Scientist: What is the target?

Colleague: A rhodanese domain-containing protein from Halobacteriovorax, possibly just one domain of it. The site spans helices, loops and strand residues, mixing hydrophobic and charged side chains.

Scientist: The binder is an antibody Fv, numbered sequentially along each chain.

Target: MKTILIMISLVLLQSCFAPSKAQNKLQIVKSMGESTAKQFPTVKHLSIEDFEKLEASKYVLVDVRSAPERRVSMLPNAISKSEFEENPSKYQNKTIVTYCTIGYRSSKYAIKLQDKGLKVFSLKESILGWAVREKPLYIEGKETRKVHIYSDAWNFLPEGYTGVYK

Starting design: VH: EVQLQQSGADLVKPGASVKLSCTASGFTLKFHSIHWVKQRPEQGLEWIGRIIPFIGDTKYDPKFQGKATITTDTSSNTAYLQLSSLTSEDTAVYYCASGEYVDGISLDYWGQGTSVTVSS VL: DIQMTQSPASLSASVGETVTITCRASGNGIYFVAWYQQKQGKSPQLLVYSNDYLADGVPSRFSGSGSGTQYSLKINSLQPEDFGSYYCQHHENGLYTFGGGTKLEIK

Structure prediction before any mutation:
């Protein structure tokens, strides 16, 4: 009787804290970002939470994705990899923060920049992590809730966000 | 260094099945897309399918539905291709390839290929 | 399903020439074309991804371009080691398709 009651109470407590579908998507994206970051142990990885603590004047945010991906949406105030590379000396006194979809391409680029002696972080979880936290995205100065995700298998976006996979 | 090491050549009879393996080193297979590609003698590349083990998603070209089965064993960092009901049309080199974590961009790393010969 | 029509099927050129290989998609909705080189008896190797991004270690004489339904691989100043077959590849919603290939031979 006491043992059964204890087991029932523990199950009820766990059920009260069961994650919603939105919390599951967040945990999946966090796991993907962490696992990607572990593949690049020499790269400095910056969480979205710590990125949001940076002063805007002190960093440059570099989107390393291709033009079709960028034309769907970008993080606020991000520049393209091409734009960064046209005049890298413009940013030599800034912390460089690279991002892509989940952190793979941005980590590879971060290694190249570290090899040139630059101060760089790869944004952990990247645009998927940003979007799953319901943060604003932009295209040509206008806010959007569209994100390039490649296929339906990658639709970890919250309600109100639209995955683009073409 | 990233490598995909494939199993050795197979000679098999019509109607049999074969299971090919592809072992990753230098990265964790669970967090990548793993693809299989067929190339018949003097022919082009044919995509068979891919698996993304972390999200449990597997997709096949319609031509290989029912012919090919892609699986993984994440504890051994190995992907498998099983081909069933073999015919002479299945005589080919089979490559495994690894793509970025997220679908759709490129096949960055390739195994050395496994030759399968189906002889009557 | 979108098919890739790659042309030409074969191409002969001399060292030092510039060559262009094209892929045309049968319909709308492709955005990401990759290019691979396969030398005789070897595995394919990635040259270009996401239309115009050069893979690590690939010489700058290779370049990719294109948009919409037409994509190209350009090889400037052809070298003897550039012989082999070339394949374009696209992706749509988790399904991948290779072009038919181009066999590049030296004169």
């Amino acid at each position: 009787m006491k043992t059964i009651l204890i087991m029932i109470s523990l199950v009820l407590l766990q059920s009260c804290f069961a994650p919603s579908k939105a919390q599951n998507k967040l945990q999946i994206v966090k796991s993907m970002g962490e696992s990607t970051a572990k593949q690049f142990p020499t790269v400095k990885h910056l969480s979205i939470e710590d990125f949001e603590k940076l002063e805007a004047s002190k960093y440059v945010l570099v989107d390393v994705r291709s033009a079709p991906e960028r034309r769907v949406s970008m993080l606020p105030n991000a520049i393209s990899k091409s734009e960064f590379e046209e005049n890298p000396s413009k940013y030599q006194n800034k912390t460089i923060v690279t991002y892509c979809t989940i952190g793979y391409r941005s980590s590879k680029y971060a290694i190249k920049l570290q090899d040139k002696g630059l101060k760089v972080f790869s944004l952990k979880e990247s645009i998927l992590g940003w979007a799953v936290r319901e943060k604003p995205l932009y295209i040509e100065g206008k806010e959007t809730r569209k994100v390039h995700i490649y296929s339906d298998a990658w639709n970890f976006l919250p309600e109100g966000y639209t995955g683009v996979y073409k | 260094e990233v490598q995909l090491q494939q199993s050795g050549a197979d000679l098999v009879k019509p109607g049999a099945s074969v299971k090919l393996s592809c072992t990753a080193s230098g990265f964790t297979l669970k967090f990548h897309s793993i693809h299989w590609v067929k190339q018949r003698p003097e022919q082009g590349l044919e995509w068979i399918g891919r698996i993304i083990p972390f999200i449990g998603d597997t997709k096949y070209d319609p031509k290989f539905q029912g012919k090919a089965t892609i699986t993984t064993d994440t504890s051994s960092n190995t992907a498998y291709l099983q081909l069933s009901s073999l015919t002479s049309e299945d005589t080919a080199v089979y490559y495994c390839a690894s793509g970025e974590y997220v679908d759709g961009i490129s096949l960055d790393y390739w195994g050395q290929g496994t030759s399968v010969t189906v002889s009557s | 399903d979108i098919q890739m029509t790659q042309s030409p099927a074969s191409l002969s050129a001399s060292v030092g020439e510039t060559v262009t290989i094209t892929c045309r998609a049968s319909g709308n909705g492709i955005y990401f074309v990759a290019w691979y080189q396969q030398k005789q008896g070897k595995s394919p190797q990635l040259l270009v991804y996401s239309n115009d991004y050069l893979a690590d270690g690939v010489p700058s004489r290779f370049s990719g371009s294109g948009s919409g339904t037409q994509y190209s691989l350009k090889i400037n100043s052809l070298q003897p080691e550039d012989f082999g077959s070339y394949y374009c590849q696209h992706h749509e919603n988790g399904l991948y398709t290779f072009g038919g290939g181009t066999k590049l031979e030296i004169k």

Colleague: Nothing here is measured in a lab; every structure and effect is a computed prediction. Binder residues carry VH or VL, and the rest are the target's.

Scientist: Take VH Glu100Ile, VH Tyr101Val and VL Tyr53Ser. The glutamate rests on Tyr104, and the VH tyrosine on Met32, Ile102 and Trp154. The VL tyrosine meets Lys81 and hydrogen-bonds to Arg65's backbone. Is predicted binding stronger, weaker or unchanged?

Colleague: Weaker, in a different pose. Neither new VH residue holds a steady contact, and VL Ser53 hydrogen-bonds to Lys112. The shorter side chains may not reach the old partners.

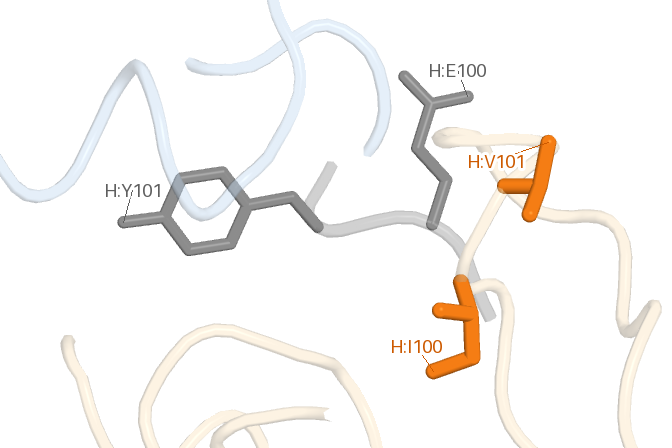
VH Tyr101Val and VH Glu100Ile, with the old binder laid onto the new pose, old side chains gray, new ones orange and no target residue (otherwise blue) near enough to draw. The close-ups each come from a single predicted structure, whose polar contacts are dashed; some don't hold up in repeat predictions, and the text doesn't count them.

Scientist: VH Phe54 lies against Ser31 and Met32, and VL His91 against Tyr150. Could VH Phe54Tyr with VL His91Asn boost predicted binding?

Colleague: No, it falls sharply, with no reliable pose. An added hydroxyl near methionine or a lost ring beside Tyr150 could be responsible.

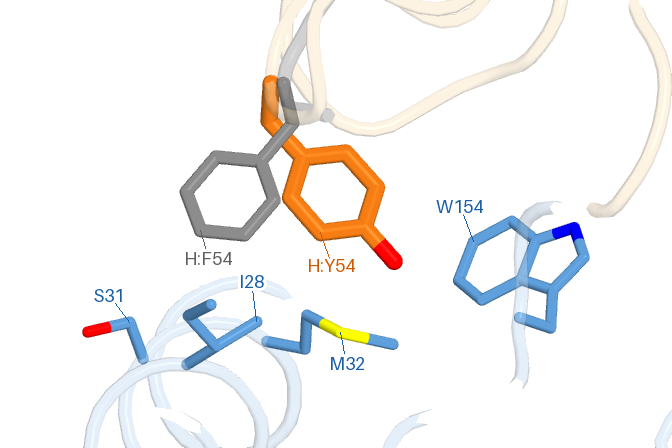
VH Phe54Tyr laid onto the earlier pose, with Ile28, Ser31, Met32 and Trp154.

Scientist: Does modelled binding survive VH Phe31Glu, VH Tyr101Thr and VH Val102Ile? The phenylalanine touches Ser35, the tyrosine Met32, Ile102 and Trp154, and the valine Thr101, Ile102, Tyr150 and Trp154.

Colleague: No, it weakens greatly, and the placement is uncertain. Trading two aromatics for polar residues plausibly removes too much hydrophobic surface.

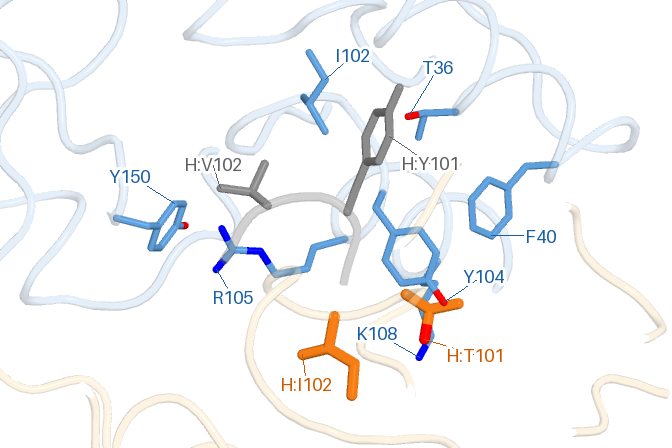
VH Tyr101Thr and VH Val102Ile laid onto the earlier pose, near Ile102, Tyr104 and Tyr150.

Scientist: VL Phe32 contacts Pro68, Glu69, His148 and Tyr150, while VL Gly94 grazes Tyr150 and Ser151. Do VL Phe32Leu and VL Gly94Gln help, hurt or leave the prediction alone?

Colleague: They hurt badly, leaving no dependable pose. Glutamine may crowd the glycine's spot, though leucine could also fit poorly.

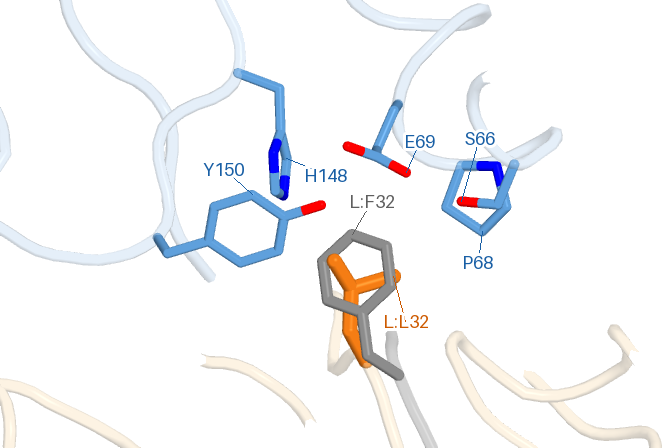
VL Phe32Leu with Ser66, Pro68, Glu69, His148 and Tyr150.

Scientist: How would you sort VL Ser50Thr, VL Asp56Met and VL Glu92Tyr? The serine skims Ser66 and Arg105. The aspartate forms salt bridges with Lys108 and Lys112, and the glutamate with Lys166.

Colleague: As a weaker predicted binder. VL Thr50 meets Ser66 and VL Tyr92 meets Tyr165 and Lys166, but VL Met56 has no lasting partner. The lost salt bridges probably outweigh the new packing.

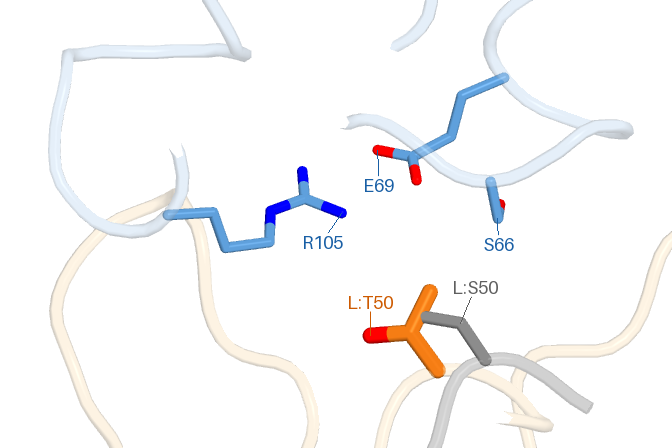
VL Ser50Thr with Ser66, Glu69 and Arg105.

Scientist: Could VH Phe31Arg, VH Glu100Gly and VH Val102Pro strengthen binding? The originals touch Ser35, Tyr104 and the cluster around Ile102 and Trp154, respectively.

Colleague: No, it is predicted to be much weaker, without a credible pose. Glycine adds flexibility and proline restricts the backbone, so CDR-H3 may lose its shape.

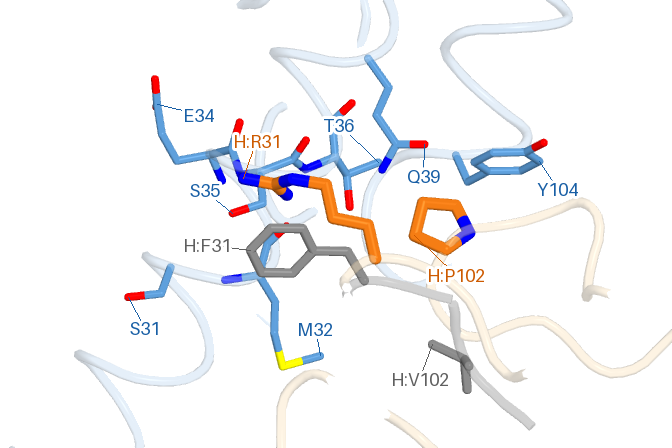
VH Val102Pro and VH Phe31Arg laid onto the earlier pose, near Met32, Ser35, Gln39 and Tyr104.

Scientist: VH Ile52 rests on Trp154, VH Asp103 hydrogen-bonds to Ser151, and VL Glu92 pairs with Lys166. Does predicted binding withstand VH Ile52Asp, VH Asp103Gln and VL Glu92Asp?

Colleague: No, it drops steeply, and no pose is trustworthy. Putting a charge against tryptophan is one plausible cost among three changes.

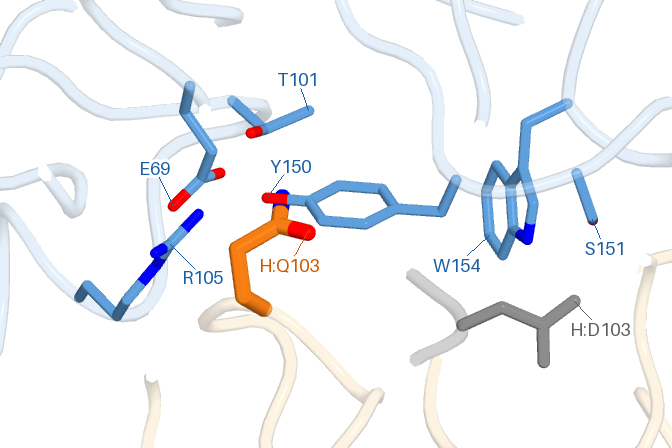
VH Asp103Gln laid onto the earlier pose, near Thr101, Arg105, Tyr150 and Ser151.

Scientist: Rate VH Phe31Leu, VL Tyr31Arg and VL Gly94Ser. The phenylalanine contacts Ser35, the tyrosine contacts Pro68 and Lys166, and the glycine brushes Tyr150 and Ser151.

Colleague: About neutral in the prediction. VH Leu31 keeps Ser35, VL Arg31 only grazes Pro68, and VL Ser94 hydrogen-bonds to Ser151. Gains and losses may cancel. The start remains the working design.

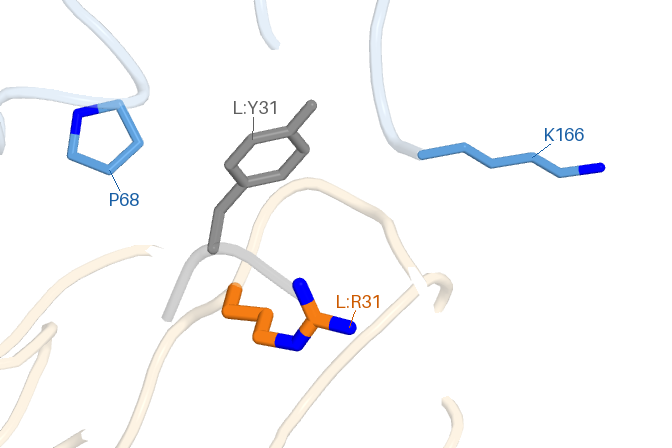
VL Tyr31Arg with Pro68 and Lys166.

Scientist: Stronger, weaker or unchanged with VL Phe32Ile, VL Tyr53Trp and VL Asn93Asp? The phenylalanine touches Pro68, Glu69, His148 and Tyr150, and the tyrosine Arg65 and Lys81. The asparagine touches Ser151 and Tyr165 and hydrogen-bonds to Asp152's backbone.

Colleague: Predicted stronger, so all three enter the working design. VL Trp53 spreads over Val64, Lys81, Arg105 and Tyr109. VL Ile32 keeps Glu69 and Tyr150, and VL Asp93 keeps Asp152 and Tyr165. The broad indole may suit those long basic side chains, though its share isn't isolated.

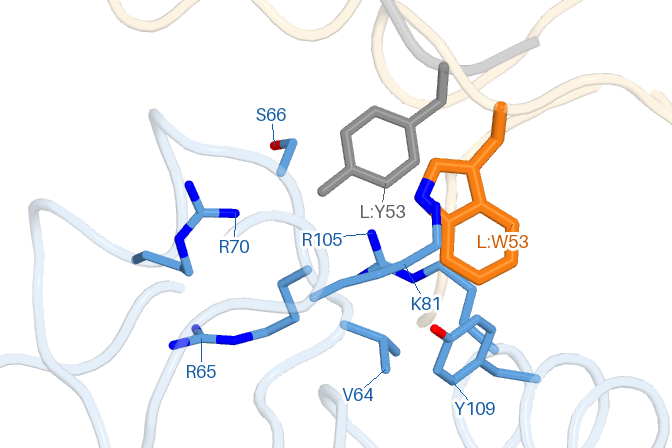
VL Tyr53Trp with Val64, Arg65, Lys81, Arg105 and Tyr109.

Scientist: VH Glu100 sits on Tyr104, VH Gly104's backbone hydrogen-bonds to Tyr150, and VL Asn51 skims Ser66 and Pro68. Could VH Glu100Val, VH Gly104Asp and VL Asn51Thr improve the prediction?

Colleague: No, binding likely declines. VH Val100 retains Tyr104, but VH Asp104 loses the hydrogen bond and VL Thr51 drifts out of contact. Glycine may permit a backbone shape that aspartate disfavors.

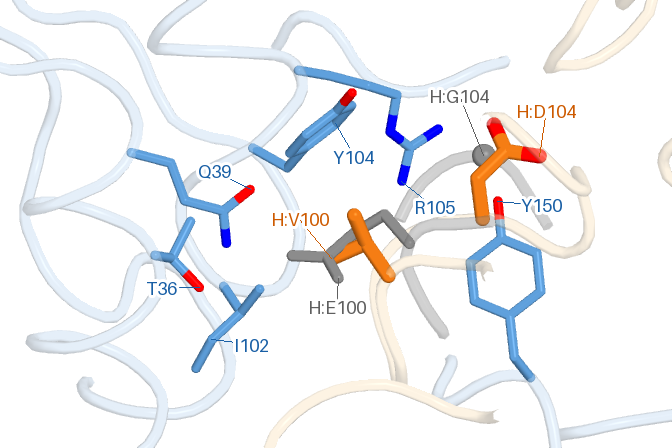
VH Glu100Val and VH Gly104Asp near Gln39, Tyr104, Arg105 and Tyr150.

Scientist: VH Tyr101 now contacts Met32 and Trp154, and VL Glu92 hardly reaches Lys166. Does predicted binding hold with VH Tyr101Leu and VL Glu92Tyr?

Colleague: Yes, it improves, and both are kept. VH Leu101 retains both partners, seemingly offering the hydrophobic reach that valine and threonine lack. VL Tyr92 lies against Lys166, which now forms a salt bridge with VL Asp93. That neighboring acid may explain why tyrosine fares better in this setting.

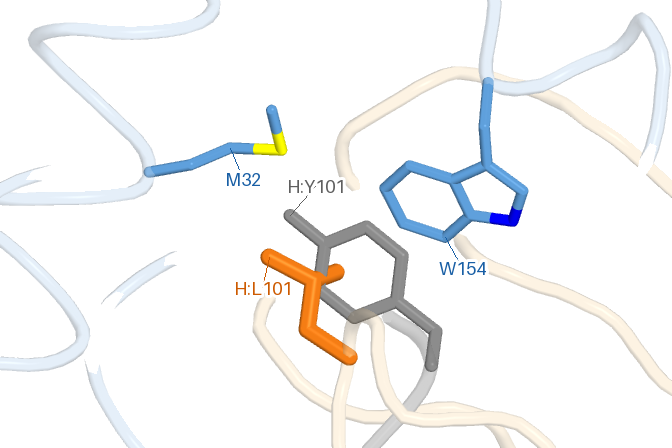
VH Tyr101Leu with Met32 and Trp154.

Scientist: What about VH Asp103Gly and VL Tyr92Arg: help, harm or neither? The aspartate currently just brushes Tyr150, and the tyrosine rests on Lys166.

Colleague: Large predicted harm. VH Gly103 makes backbone hydrogen bonds to Arg105 and Tyr150, while VL Arg92 only skims Tyr165 and Lys166. Arginine may repel the lysine, and glycine may loosen the loop.

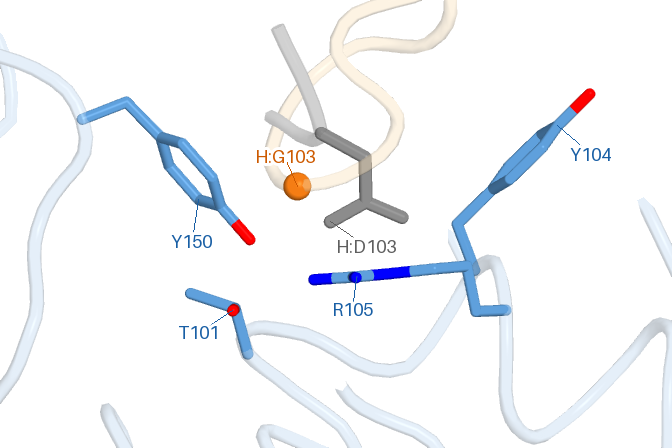
VH Asp103Gly with Thr101, Tyr104, Arg105 and Tyr150.

Scientist: Where do VH Glu100Val and VL Asp93Asn fall? The glutamate contacts Tyr104, and the aspartate contacts Tyr165 and pairs with Lys166.

Colleague: Among the weaker predicted binders. Both replacements keep their packing, but the salt bridge goes, as does VH Val102's contact with Tyr150. Either lost negative charge could matter on this basic surface.

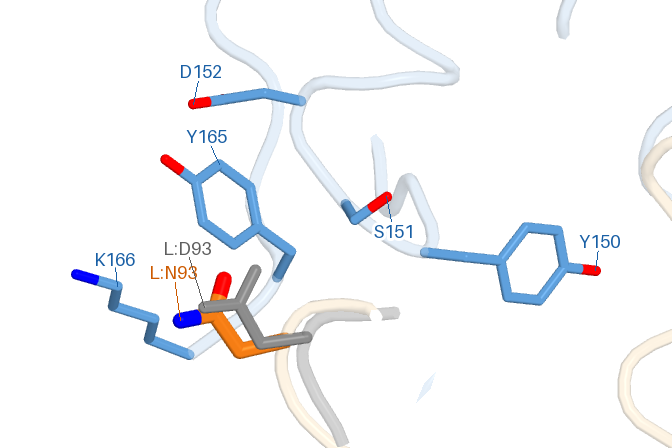
VL Asp93Asn with Tyr150, Ser151, Asp152, Tyr165 and Lys166.

Scientist: Could VH Ile52Arg, VH Asp103Gly and VL Ile32Glu tighten modelled binding? The VH isoleucine touches Trp154, the aspartate grazes Tyr150, and the VL isoleucine touches Glu69 and Tyr150.

Colleague: No, it weakens. VH Arg52 hydrogen-bonds to Asp152's backbone, VH Gly103 to Arg105, and VL Glu32 to Tyr150. But VL Glu32 sits near the like-charged Glu69, and packing on Trp154 thins. Even new salt bridges elsewhere apparently cannot compensate.

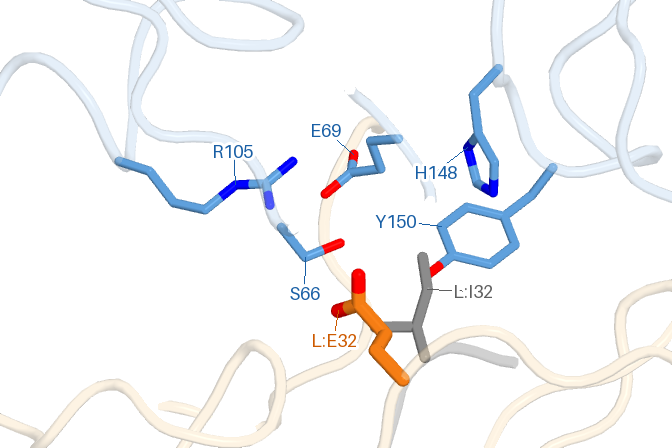
VL Ile32Glu with Ser66, Glu69, Arg105, His148 and Tyr150.

Scientist: VH His32 now only brushes Gln39, and VH Val102 sits among Thr101, Ile102, Tyr150 and Trp154. Does predicted binding survive VH His32Lys and VH Val102Leu?

Colleague: Yes, it strengthens, and both join the working design. VH Lys32 hydrogen-bonds to Gln39, as VH Glu100 now does too. VH Leu102 keeps the same partners. Lysine's reach and leucine's fuller fit could each contribute.

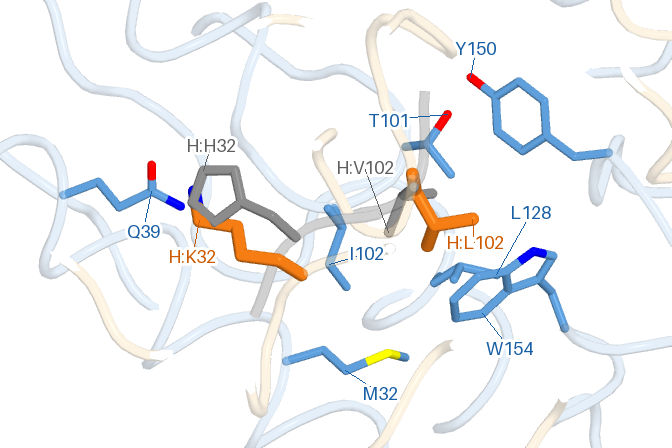
VH Val102Leu and VH His32Lys near Gln39, Thr101, Ile102, Tyr150 and Trp154.

Scientist: How do VH Phe31Ile and VH Phe54Val rate? The first ring covers Ser31 and Ser35, the second Ile28, Ser31 and Met32.

Colleague: They hurt predicted binding. VH Ile31 scarcely reaches Ser35, and VH Val54 has no steady contact. These compact side chains seem unable to span the helix face.

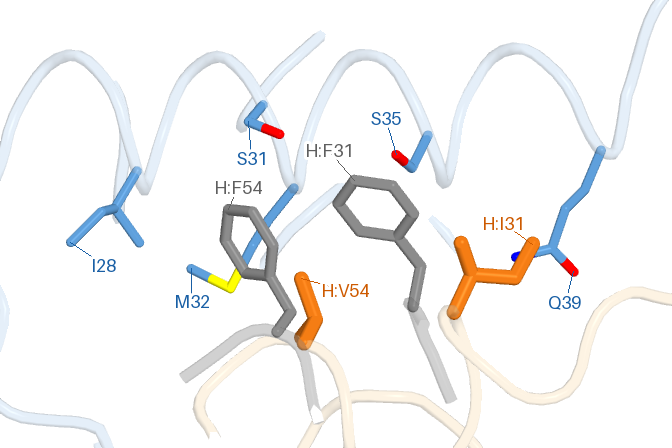
VH Phe54Val and VH Phe31Ile with Ile28, Ser31, Met32, Ser35 and Gln39.

Scientist: VH Ile55 contacts Ala153, Trp154 and Phe156, and VL Asn51 skims Ser66 and Pro68. Stronger, weaker or unchanged with VH Ile55Leu and VL Asn51Ile?

Colleague: Essentially unchanged in the prediction, so neither is kept. VH Leu55 gives up Ala153 but holds both aromatics, and VL Ile51 gains packing on Pro68, perhaps an even trade.

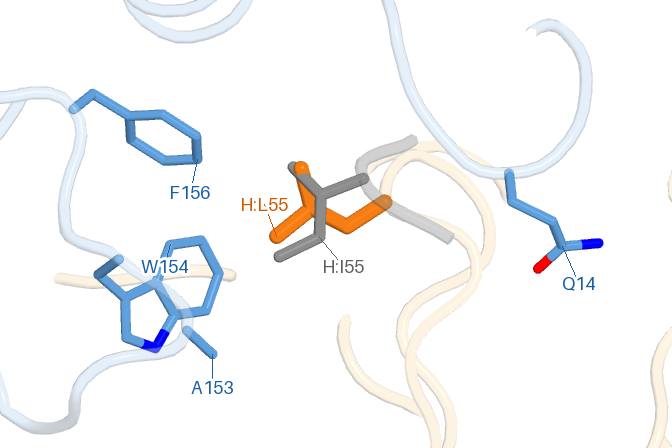
VH Ile55Leu with Gln14, Ala153, Trp154 and Phe156.

Scientist: Which design is best overall?

Colleague: The one with VH His32Lys, Tyr101Leu and Val102Leu, plus VL Phe32Ile, Tyr53Trp, Glu92Tyr and Asn93Asp. It is predicted to bind far better than the start, with a confidently modelled interface.

Final design: VH: EVQLQQSGADLVKPGASVKLSCTASGFTLKFKSIHWVKQRPEQGLEWIGRIIPFIGDTKYDPKFQGKATITTDTSSNTAYLQLSSLTSEDTAVYYCASGELLDGISLDYWGQGTSVTVSS VL: DIQMTQSPASLSASVGETVTITCRASGNGIYIVAWYQQKQGKSPQLLVYSNDWLADGVPSRFSGSGSGTQYSLKINSLQPEDFGSYYCQHHYDGLYTFGGGTKLEIK

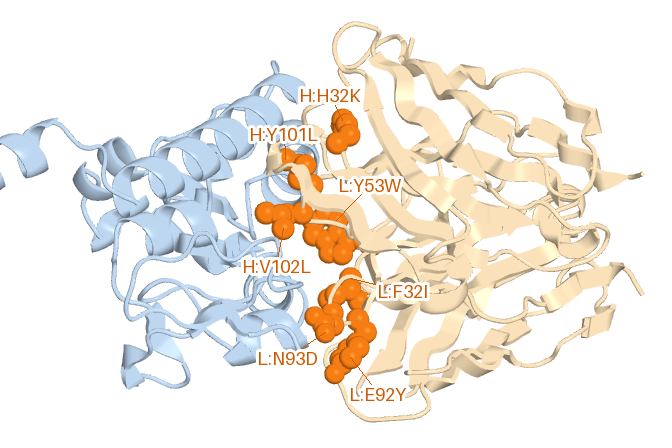
The final complex, target pale blue and binder pale orange, with side chains that differ from the start as orange spheres.

Scientist: So what does this target want?

Colleague: The predictions favor hydrophobic cover over Met32, Ile102, Tyr150 and Trp154, from leucines at VH 101 and 102 and isoleucines at VH 52 and VL 32. They favor phenylalanines at VH 31 and 54 along the helix, tryptophan at VL 53, and tyrosine at VL 92.

Around that core, acids meet basic residues: VL Asp56 with Lys108, VL Asp93 with Lys166, and VH Asp103 with Arg105. VH Asp103 also hydrogen-bonds to the backbone from Thr101 to Tyr104, although its contacts vary between models. VH Lys32 and VH Glu100 both engage Gln39.

The predictions disfavor removing those acids, shrinking VH 54 or 101 to valine, and placing charge against Trp154 or like charges beside Glu69 or Lys166. Every variant combines mutations, so each single-position preference remains an inference.